# Fitting a nanobody to a fungal thioesterase domain

A surface that mixes acidic, basic and nonpolar groups poses an awkward problem: a binder must cover the greasy parts without stranding the charges beside them. The site studied here, on a thioesterase domain-containing protein from Lecanorineae, was such a surface, built from helices, strands and loops. The binder was a nanobody.

Target sequence: MAGGINEYINSHPLSRSLHANPAWAESRPHLRYPESQRKHSLTAATLIGPGRIPVPPLVFLEEGKHLVSISYLSTDLCGHVGIIHGGLLATLLDEGLARCGFSALPNKIGVTANLNINYRNPAPAGSFVVLKAETTKVEGRKVWVKGRIELLGDSIEPGKLLVEAEGLFIEPKYAKSLPKLFAYQKK

Starting nanobody: QVQLQESGGGLVQAGGSLRLSCAASGTILSKYSNGWYRQAPGKEREFVATIYRSGFTNYADSVKGRFTISRDNAKNTVYLQMNSLKPEDTAVYYCAVSDGFLRIGLGGYLYWGQGTQVTVSS

Co-folded model of the target and the binder:
Amino acid sequence: MAGGINEYINSHPLSRSLHANPAWAESRPHLRYPESQRKHSLTAATLIGPGRIPVPPLVFLEEGKHLVSISYLSTDLCGHVGIIHGGLLATLLDEGLARCGFSALPNKIGVTANLNINYRNPAPAGSFVVLKAETTKVEGRKVWVKGRIELLGDSIEPGKLLVEAEGLFIEPKYAKSLPKLFAYQKK
Amino acid sequence: QVQLQESGGGLVQAGGSLRLSCAASGTILSKYSNGWYRQAPGKEREFVATIYRSGFTNYADSVKGRFTISRDNAKNTVYLQMNSLKPEDTAVYYCAVSDGFLRIGLGGYLYWGQGTQVTVSS
């Protein structure tokens, strides 16, 4: 089951189009966490697994500008029966818009200051979805990002719009939050 | 193993120019965003300039119009051309590499260079 989900995501026309474009970087960011941090992460661990998000989302990033994230949302993520919980969608939007906006910040790190969400259509459980985000403004240590989650269509053309959002993210002033990142460079 | 090696620092008089280089081994710089940061004694490291994978660039306000970041893909090297240097530009300059994908708690940079000293005398 997980292998078929990965195959569908990887072979989808949208994925192939973005993979071929050298301006976009491709990753499964949840797999890049240090294990000591990943195991405590809501989105990289708690929500990953059978019945939930069975494979880590495939993420494409045009740094400083756009993000596209493709996921499968299984049945144990519901609010109402058969309908993905609105709070789950909000969690995905928070992380996706943040990742998009952080890439445009001077030090590429931030925190959510505001997330304004408009729910447009119910999100059926057992669906492939695509999150799309665009950085709309950068001002000093602030970044504004708009985004949406759609059903993944059969082609590059978008499927049904499920939810949209606008976020404000701020790079904190902490001296310690911009440390020498030498621990990031492995021996 | 990825290594970043800065060069081109030194002592220069105010109004002068320097060109910093950051040569990479173990990776291909054009697959990443490449940035320059600087740290003066007793101060926090600050952003100077970024060149994204797309080729788009961004600069700190304090250096805009004076500094230019560029990349030579054939040499796997990123450059910082620094013109109209001021004593306030005195710092150790670091190059850094990011693929744009943040790790929670570790910041957004995968690799950093060792730094090169730039000293601007009045």
């Amino acid at each position: 089951m997980a292998g078929g989900i990965n195959e569908y995501i990887n072979s989808h026309p949208l994925s192939r189009s973005l993979h071929a474009n050298p301006a976009w970087a491709e990753s499964r960011p949840h797999l890049r966490y240090p294990e000591s941090q990943r195991k405590h992460s809501l989105t990289a661990a708690t929500l990953i697994g059978p019945g939930r998000i069975p494979v880590p989302p495939l993420v494409f990033l045009e740094e400083g500008k756009h993000l596209v994230s493709i996921s499968y949302l299984s049945t144990d993520l519901c609010g109402h029966v058969g309908i993905i919980h609105g709070g789950l969608l909000a969690t995905l939007l928070d992380e996706g818009l943040a990742r998009c906006g952080f890439s445009a910040l001077p030090n590429k790190i931030g925190v959510t200051a505001n997330l304004n969400i408009n729910y447009r259509n119910p999100a059926p459980a057992g669906s492939f979805v695509v999150l799309k985000a665009e950085t709309t403004k950068v001002e000093g240590r602030k970044v504004w990002v708009k985004g949406r989650i759609e059903l993944l269509g059969d082609s590059i053309e978008p499927g049904k719009l499920l939810v949209e959002a606008e976020g404000l993210f701020i790079e904190p002033k902490y001296a310690k939050s911009l440390p020498k990142l030498f621990a990031y460079q492995k021996k | 193993q990825v290594q970043l090696q800065e060069s081109g620092g030194g002592l220069v008089q105010a109004g002068g120019s320097l060109r910093l280089s950051c040569a990479a081994s173990g990776t291909i710089l054009s697959k990443y965003s490449n940035g320059w940061y600087r740290q003066a004694p007793g101060k926090e490291r600050e952003f100077v300039a970024t060149i994204y994978r797309s080729g788009f660039t961004n600069y700190a306000d304090s250096v805009k119009g004076r500094f230019t970041i560029s990349r030579d893909n054939a040499k796997n090297t990123v450059y910082l051309q620094m013109n109209s240097l001021k004593p306030e530009d005195t710092a150790v300059y670091y190059c850094a590499v990011s693929d744009g994908f943040l790790r929670i708690g570790l910041g957004g940079y995968l690799y950093w260079g060792q730094g090169t000293q730039v000293t601007v005398s009045s």

All structures and outcomes here came from prediction, not experiment. Residues are numbered sequentially along each chain, not by an antibody scheme. Each design was built on, and compared with, the best so far, called the reference.

At the start, the binder's CDR3 laid Phe101 across the target's strands and paired Asp99 with target Arg32. CDR1 and CDR2 gathered around target Glu63, while framework residues Tyr37 and Phe47 met target Pro106.

## 1. S98Y, R103K, I104F and G107Y

With these four CDR3 substitutions, predicted binding was stronger. Tyr98 lay against target Lys108, as serine had, and Lys103 met target Glu95, whereas arginine had rested on Tyr184. Positions 104 and 107 only grazed the target before and after. The pose shifted, adding hydrogen bonds to target Lys108 and Glu63 but losing one to Arg99. No single substitution could be credited; all four entered the reference.

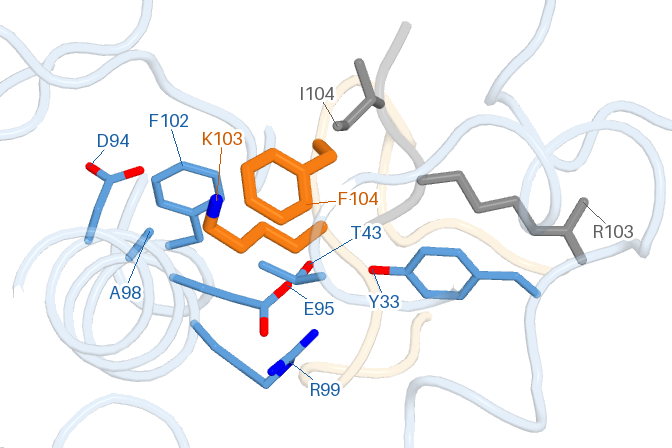
R103K and I104F near target Glu95 and Phe102, with the old binder laid onto the new pose; old side chains are gray, new ones orange and target residues blue. In every panel, a dashed line is a polar contact in that particular model; the text follows the consensus of the predictions, so the two can differ.

## 2. F101Y

Predicted affinity fell sharply with F101Y in CDR3. Phenylalanine had covered target Ala25, Glu26, Ser27, Pro29, Val59 and Leu61, while tyrosine yielded no reliable pose. The added hydroxyl probably found neither room nor a partner on this largely nonpolar patch.

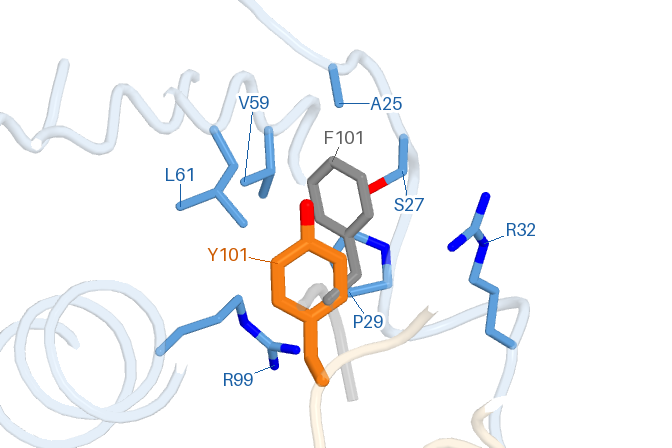
F101Y with target Ala25, Pro29, Val59 and Leu61.

## 3. S33T

S33T, in CDR1, made a far poorer predicted binder. Serine had hydrogen-bonded to target Glu63, and the variant could not be placed with confidence. Threonine retains a hydroxyl, so its extra methyl may have crowded the position.

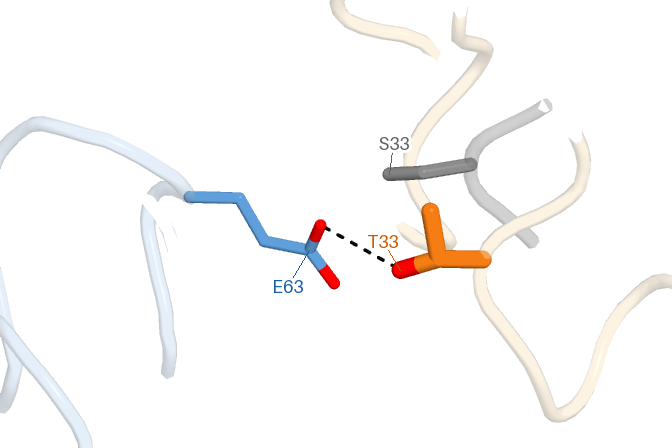
S33T beside target Glu63.

## 4. Y109S

The CDR3 substitution Y109S ranked much lower. Tyrosine had only brushed target Tyr184, yet without it no dependable complex emerged. So slight a contact did not explain the loss; perhaps the side chain helped shape the loop.

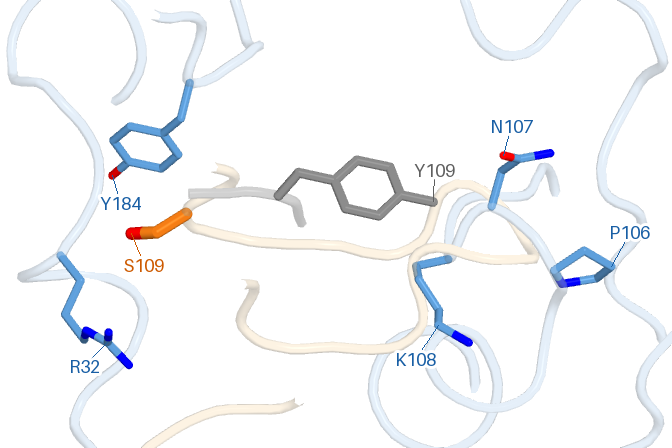
Y109S laid onto the earlier pose, near target Asn107, Lys108 and Tyr184.

## 5. Y52R

Predicted binding was greatly reduced by Y52R in CDR2. Tyrosine had rested on target Glu63 and hydrogen-bonded to the backbone of Ser103. Despite the nearby acid, arginine gave no convincing pose, suggesting that the ring's shape mattered more than an opposite charge.

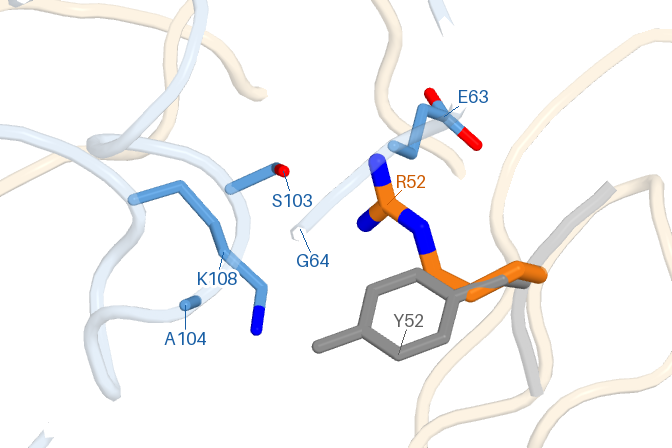
Y52R laid onto the earlier pose, with target Glu63, Ser103 and Lys108.

## 6. F104Y

F104Y, in CDR3, was a poorer predicted binder. Phenylalanine had made only glancing contact with target Asp94, and the variant's placement was uncertain, so the contacts offered no clear cause.

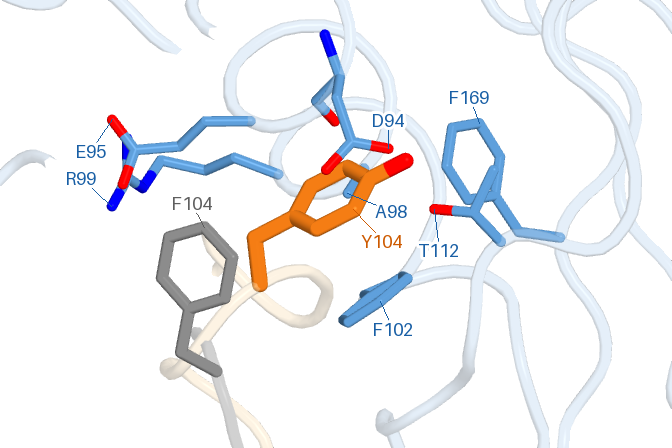
F104Y laid onto the earlier pose, near target Asp94, Glu95 and Ala98.

## 7. F56R

Predicted affinity rose markedly with F56R in CDR2. Phenylalanine had simply leaned on target Lys65. Arginine kept that contact and added a salt bridge to target Glu62 and a hydrogen bond to the Glu63 backbone, which apparently outweighed the like charge of Lys65. Elsewhere, binder Tyr98 reached target Ser103 and Tyr107 reached Gln37, although Gly100 lost its bond to Glu63. This design became the reference.

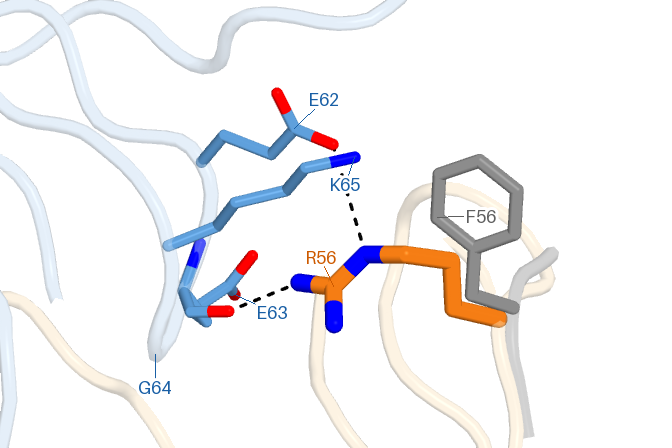
F56R with target Glu62, Glu63 and Lys65.

## 8. K103V, Y107L, L110K and Y111L

Together, these CDR3 substitutions left predicted binding far weaker, and no trustworthy pose remained. Lys103 had touched target Glu95, and Tyr107 had lain on target Pro34 and hydrogen-bonded to Gln37; Leu110 and Tyr111 had made little or no contact. Leucine cannot supply tyrosine's hydrogen bond, but any of the four could have been responsible.

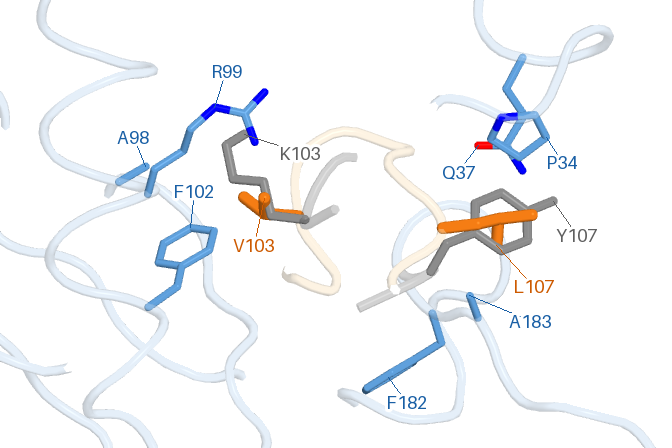
Y107L and K103V with target Pro34, Gln37, Arg99 and Phe102.

## 9. Y109F

Y109F lowered predicted affinity steeply. In this reference, Tyr109 lay against target Asn107 and Lys108 and hydrogen-bonded to the Asn107 backbone. Phenylalanine kept no steady contact, and the pose shifted, forming new bonds elsewhere but breaking the one from the binder's Phe101 backbone to target Arg99. Since serine had also failed, the position seemed to need both the ring and its hydroxyl.

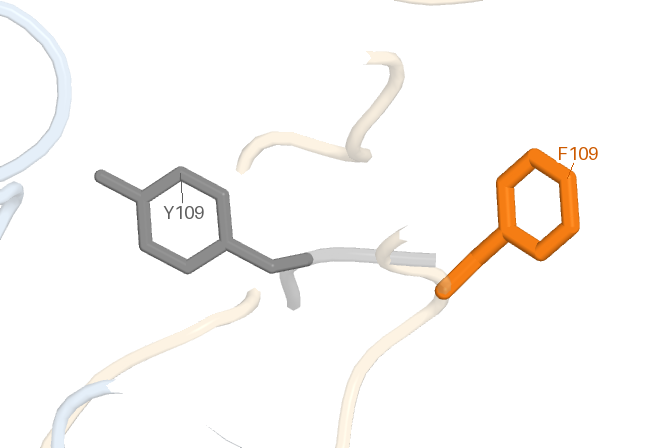
Y109F with the old binder laid onto the new pose, and no target residue near enough to draw.

## 10. Y98S

Restoring the starting serine with Y98S gave a much poorer predicted binder. Tyrosine had packed against target Ser103 and Lys108, hydrogen-bonding to the former and to the latter's backbone. Serine kept only the Lys108 packing, and binder Thr50 lost its bond to that lysine. Tyrosine's reach thus appeared to hold a small polar network together.

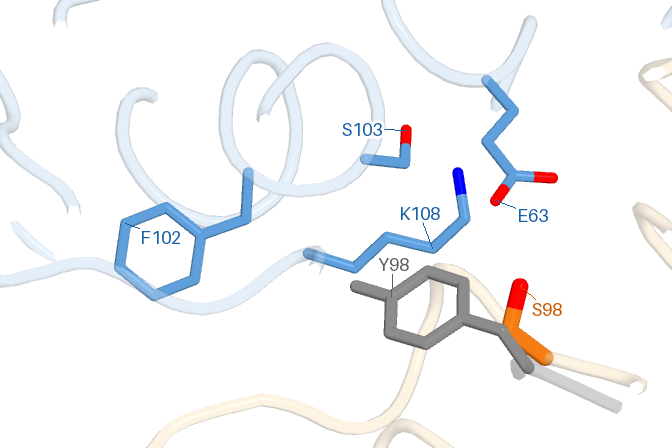
Y98S with target Ser103 and Lys108.

## 11. S54I, N58R, L102N and Y107R

This set, spanning CDR2 and CDR3, ranked far lower. Where the old side chains had scarcely touched, Ile54 packed against target Ala23 and Arg58 bonded to the target backbone at Ala104 and Leu105. However, Asn102 gave up most of leucine's contact with target Arg32, and Arg107 left target Pro34 and Gln37 for Phe102, Ile109 and Phe182. The pose moved and binder Arg56 lost its salt bridge, so the new contacts probably cost better ones.

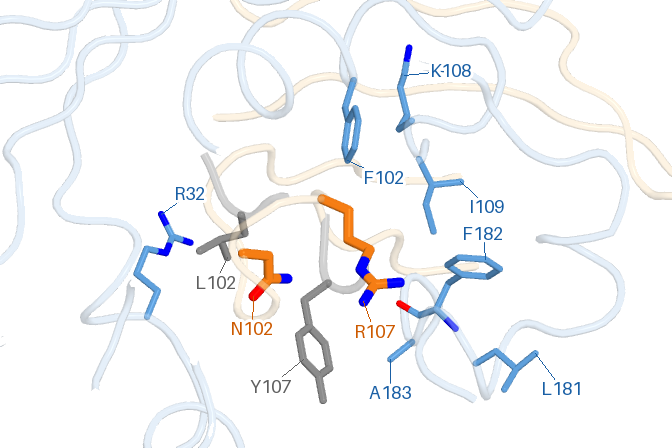
Y107R and L102N near target Arg32, Phe102 and Phe182, with the old binder laid onto the new pose.

## 12. T50L, Y98I, D99E and L106H

Predicted binding was much weaker with these four substitutions, and the complex was no longer confidently modelled. Thr50 in CDR2 and Tyr98 had hydrogen-bonded to target Lys108, which aliphatic side chains cannot do. Asp99 had paired with target Arg32, and Leu106 had covered target Ile109 and Phe182. Their separate costs could not be untangled.

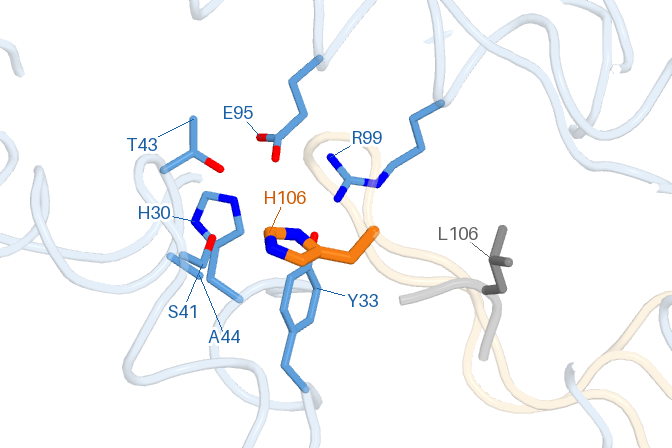
L106H laid onto the earlier pose, near target Tyr33, Glu95 and Arg99.

## 13. S33A

S33A caused a large fall in predicted affinity. Serine by now only skimmed target Glu63, yet alanine gave no credible pose. With threonine also failing, both small size and a hydroxyl may have mattered, though this faint contact could not show why.

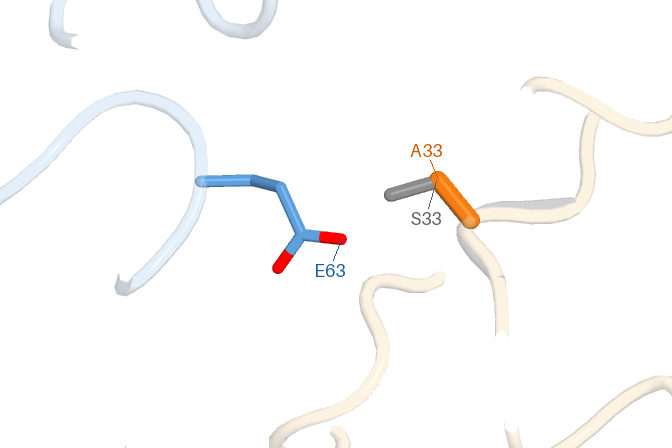
S33A laid onto the earlier pose, beside target Glu63.

## 14. R53Y

The CDR2 substitution R53Y ranked well below the reference. Arginine had lain over target Ala25 and hydrogen-bonded to the backbone of Pro22 and Trp24. The variant found no assured position, plausibly because tyrosine cannot match a guanidinium in donating to several carbonyls at once.

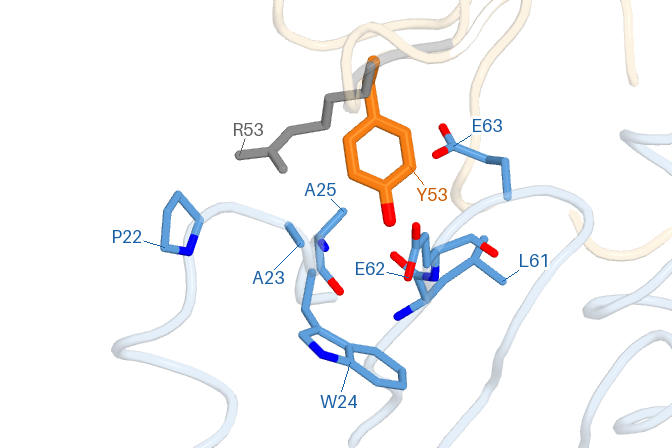
R53Y laid onto the earlier pose, with target Pro22, Trp24 and Ala25.

## 15. R56D, F101H, F104L and Y107G

Predicted binding was severely reduced by this combination, which left the pose unresolved. Aspartate replaced the salt-bridge partner of target Glu62 with a like charge, and histidine brought polarity to the patch Phe101 had covered. Glycine removed the ring that had met target Pro34 and Gln37, while Phe104 had hardly touched the target. Several causes were plausible, and none was isolated.

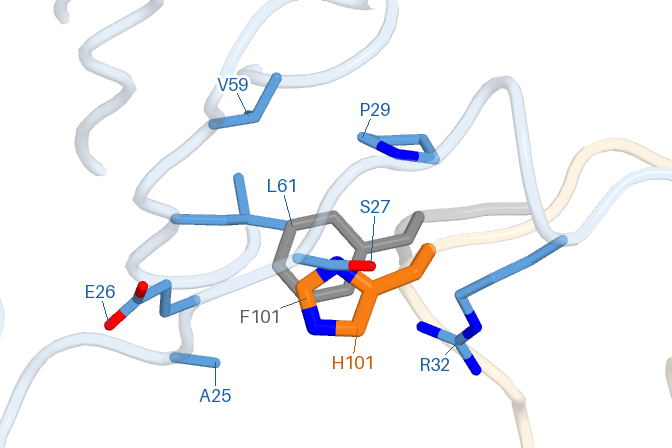
F101H laid onto the earlier pose, with target Ala25, Pro29, Val59 and Leu61.

## 16. K103M

K103M, in CDR3, made a better predicted binder. Lysine had packed against target Glu95 without forming a salt bridge; methionine extended along that helix to Ala98, Arg99 and Phe102. Binder Arg53 also gained a bond to the target's Ala23 backbone, while Tyr98 lost its packing with Ser103. Either the broader contact or the removal of a positive charge near target Arg99 could have helped. Met103 was carried forward.

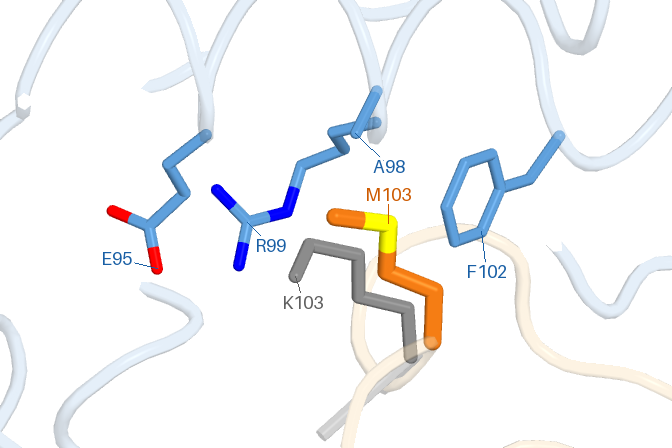
K103M with target Glu95, Ala98, Arg99 and Phe102.

## 17. M103G

With M103G, predicted binding was essentially unchanged. Glycine retained only a trace of contact with target Phe102, while binder Phe104 traded target Tyr33 for Ala98. Methionine's packing therefore looked dispensable, and its advantage over lysine more likely came from shedding the charge. The reference kept methionine.

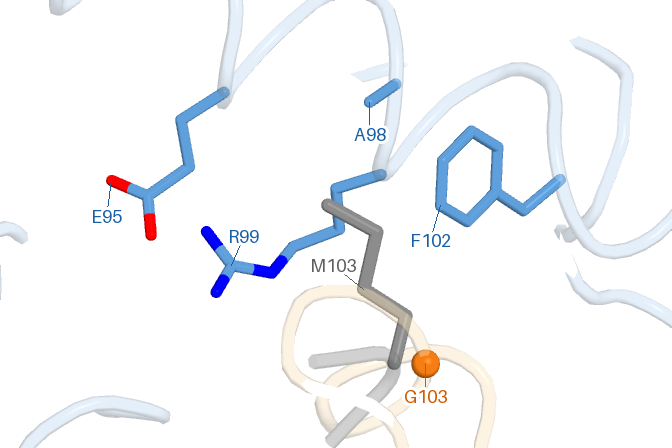
M103G with target Glu95, Ala98, Arg99 and Phe102.

## 18. L110I

Predicted affinity dropped substantially with L110I in CDR3. Leucine had made no steady contact, whereas isoleucine reached target Phe182. Meanwhile, binder Arg53 and Tyr98 lost their bonds to the target backbone at Ala23 and Lys108, and Phe104 left target Tyr33. The β-branched side chain may have distorted the loop.

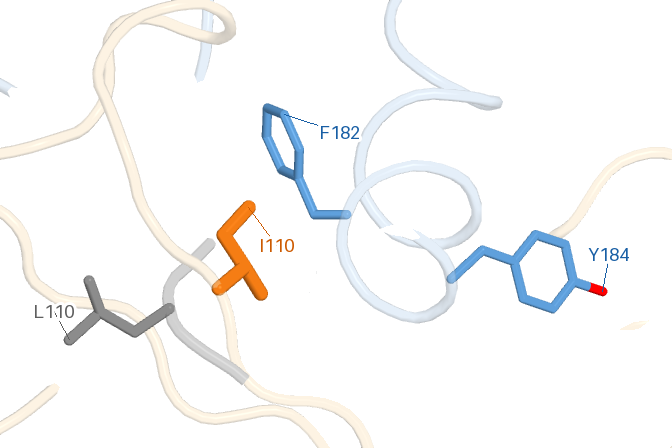
L110I near target Phe182 and Tyr184.

## What this target wanted from a binder

Design 16 was the best overall. It carried F56R, S98Y, R103M, I104F and G107Y, had a confidently modelled interface and ranked far above the start.

Final nanobody: QVQLQESGGGLVQAGGSLRLSCAASGTILSKYSNGWYRQAPGKEREFVATIYRSGRTNYADSVKGRFTISRDNAKNTVYLQMNSLKPEDTAVYYCAVYDGFLMFGLYGYLYWGQGTQVTVSS

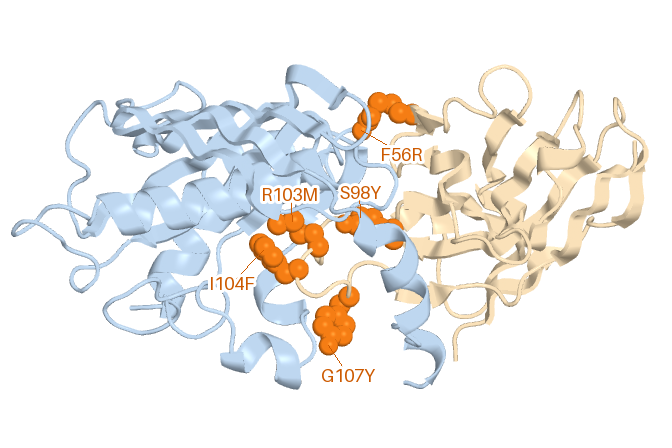
The final complex, with the target pale blue, the binder pale orange and side chains that differ from the start as orange spheres.

In CDR3, the predictions favored phenylalanine at 101 on the target's nonpolar strand patch, and tyrosines at 98 and 109 to hydrogen-bond to the target's Asn107–Lys108 loop. Position 103 did best uncharged, with methionine and glycine about equal. In CDR2, they favored tyrosine at 52, arginine at 53 for the target's backbone carbonyls, and arginine at 56 for target Glu62.

Binder Thr50 on target Lys108, Asp99 on Arg32, Leu102 on Arg32 and Tyr33, Leu106 on Ile109 and Phe182, and Tyr107 on Pro34 and Gln37 also carried the interface, though none was tested alone. The framework contacts were never varied.

The predictions disfavored adding a hydroxyl to binder Phe101 or Phe104, removing one from Tyr109, and replacing Ser33 or Leu110 even with close relatives. Little direct contact did not make a position free to change, and a new contact was no gain when established hydrogen bonds were lost with it.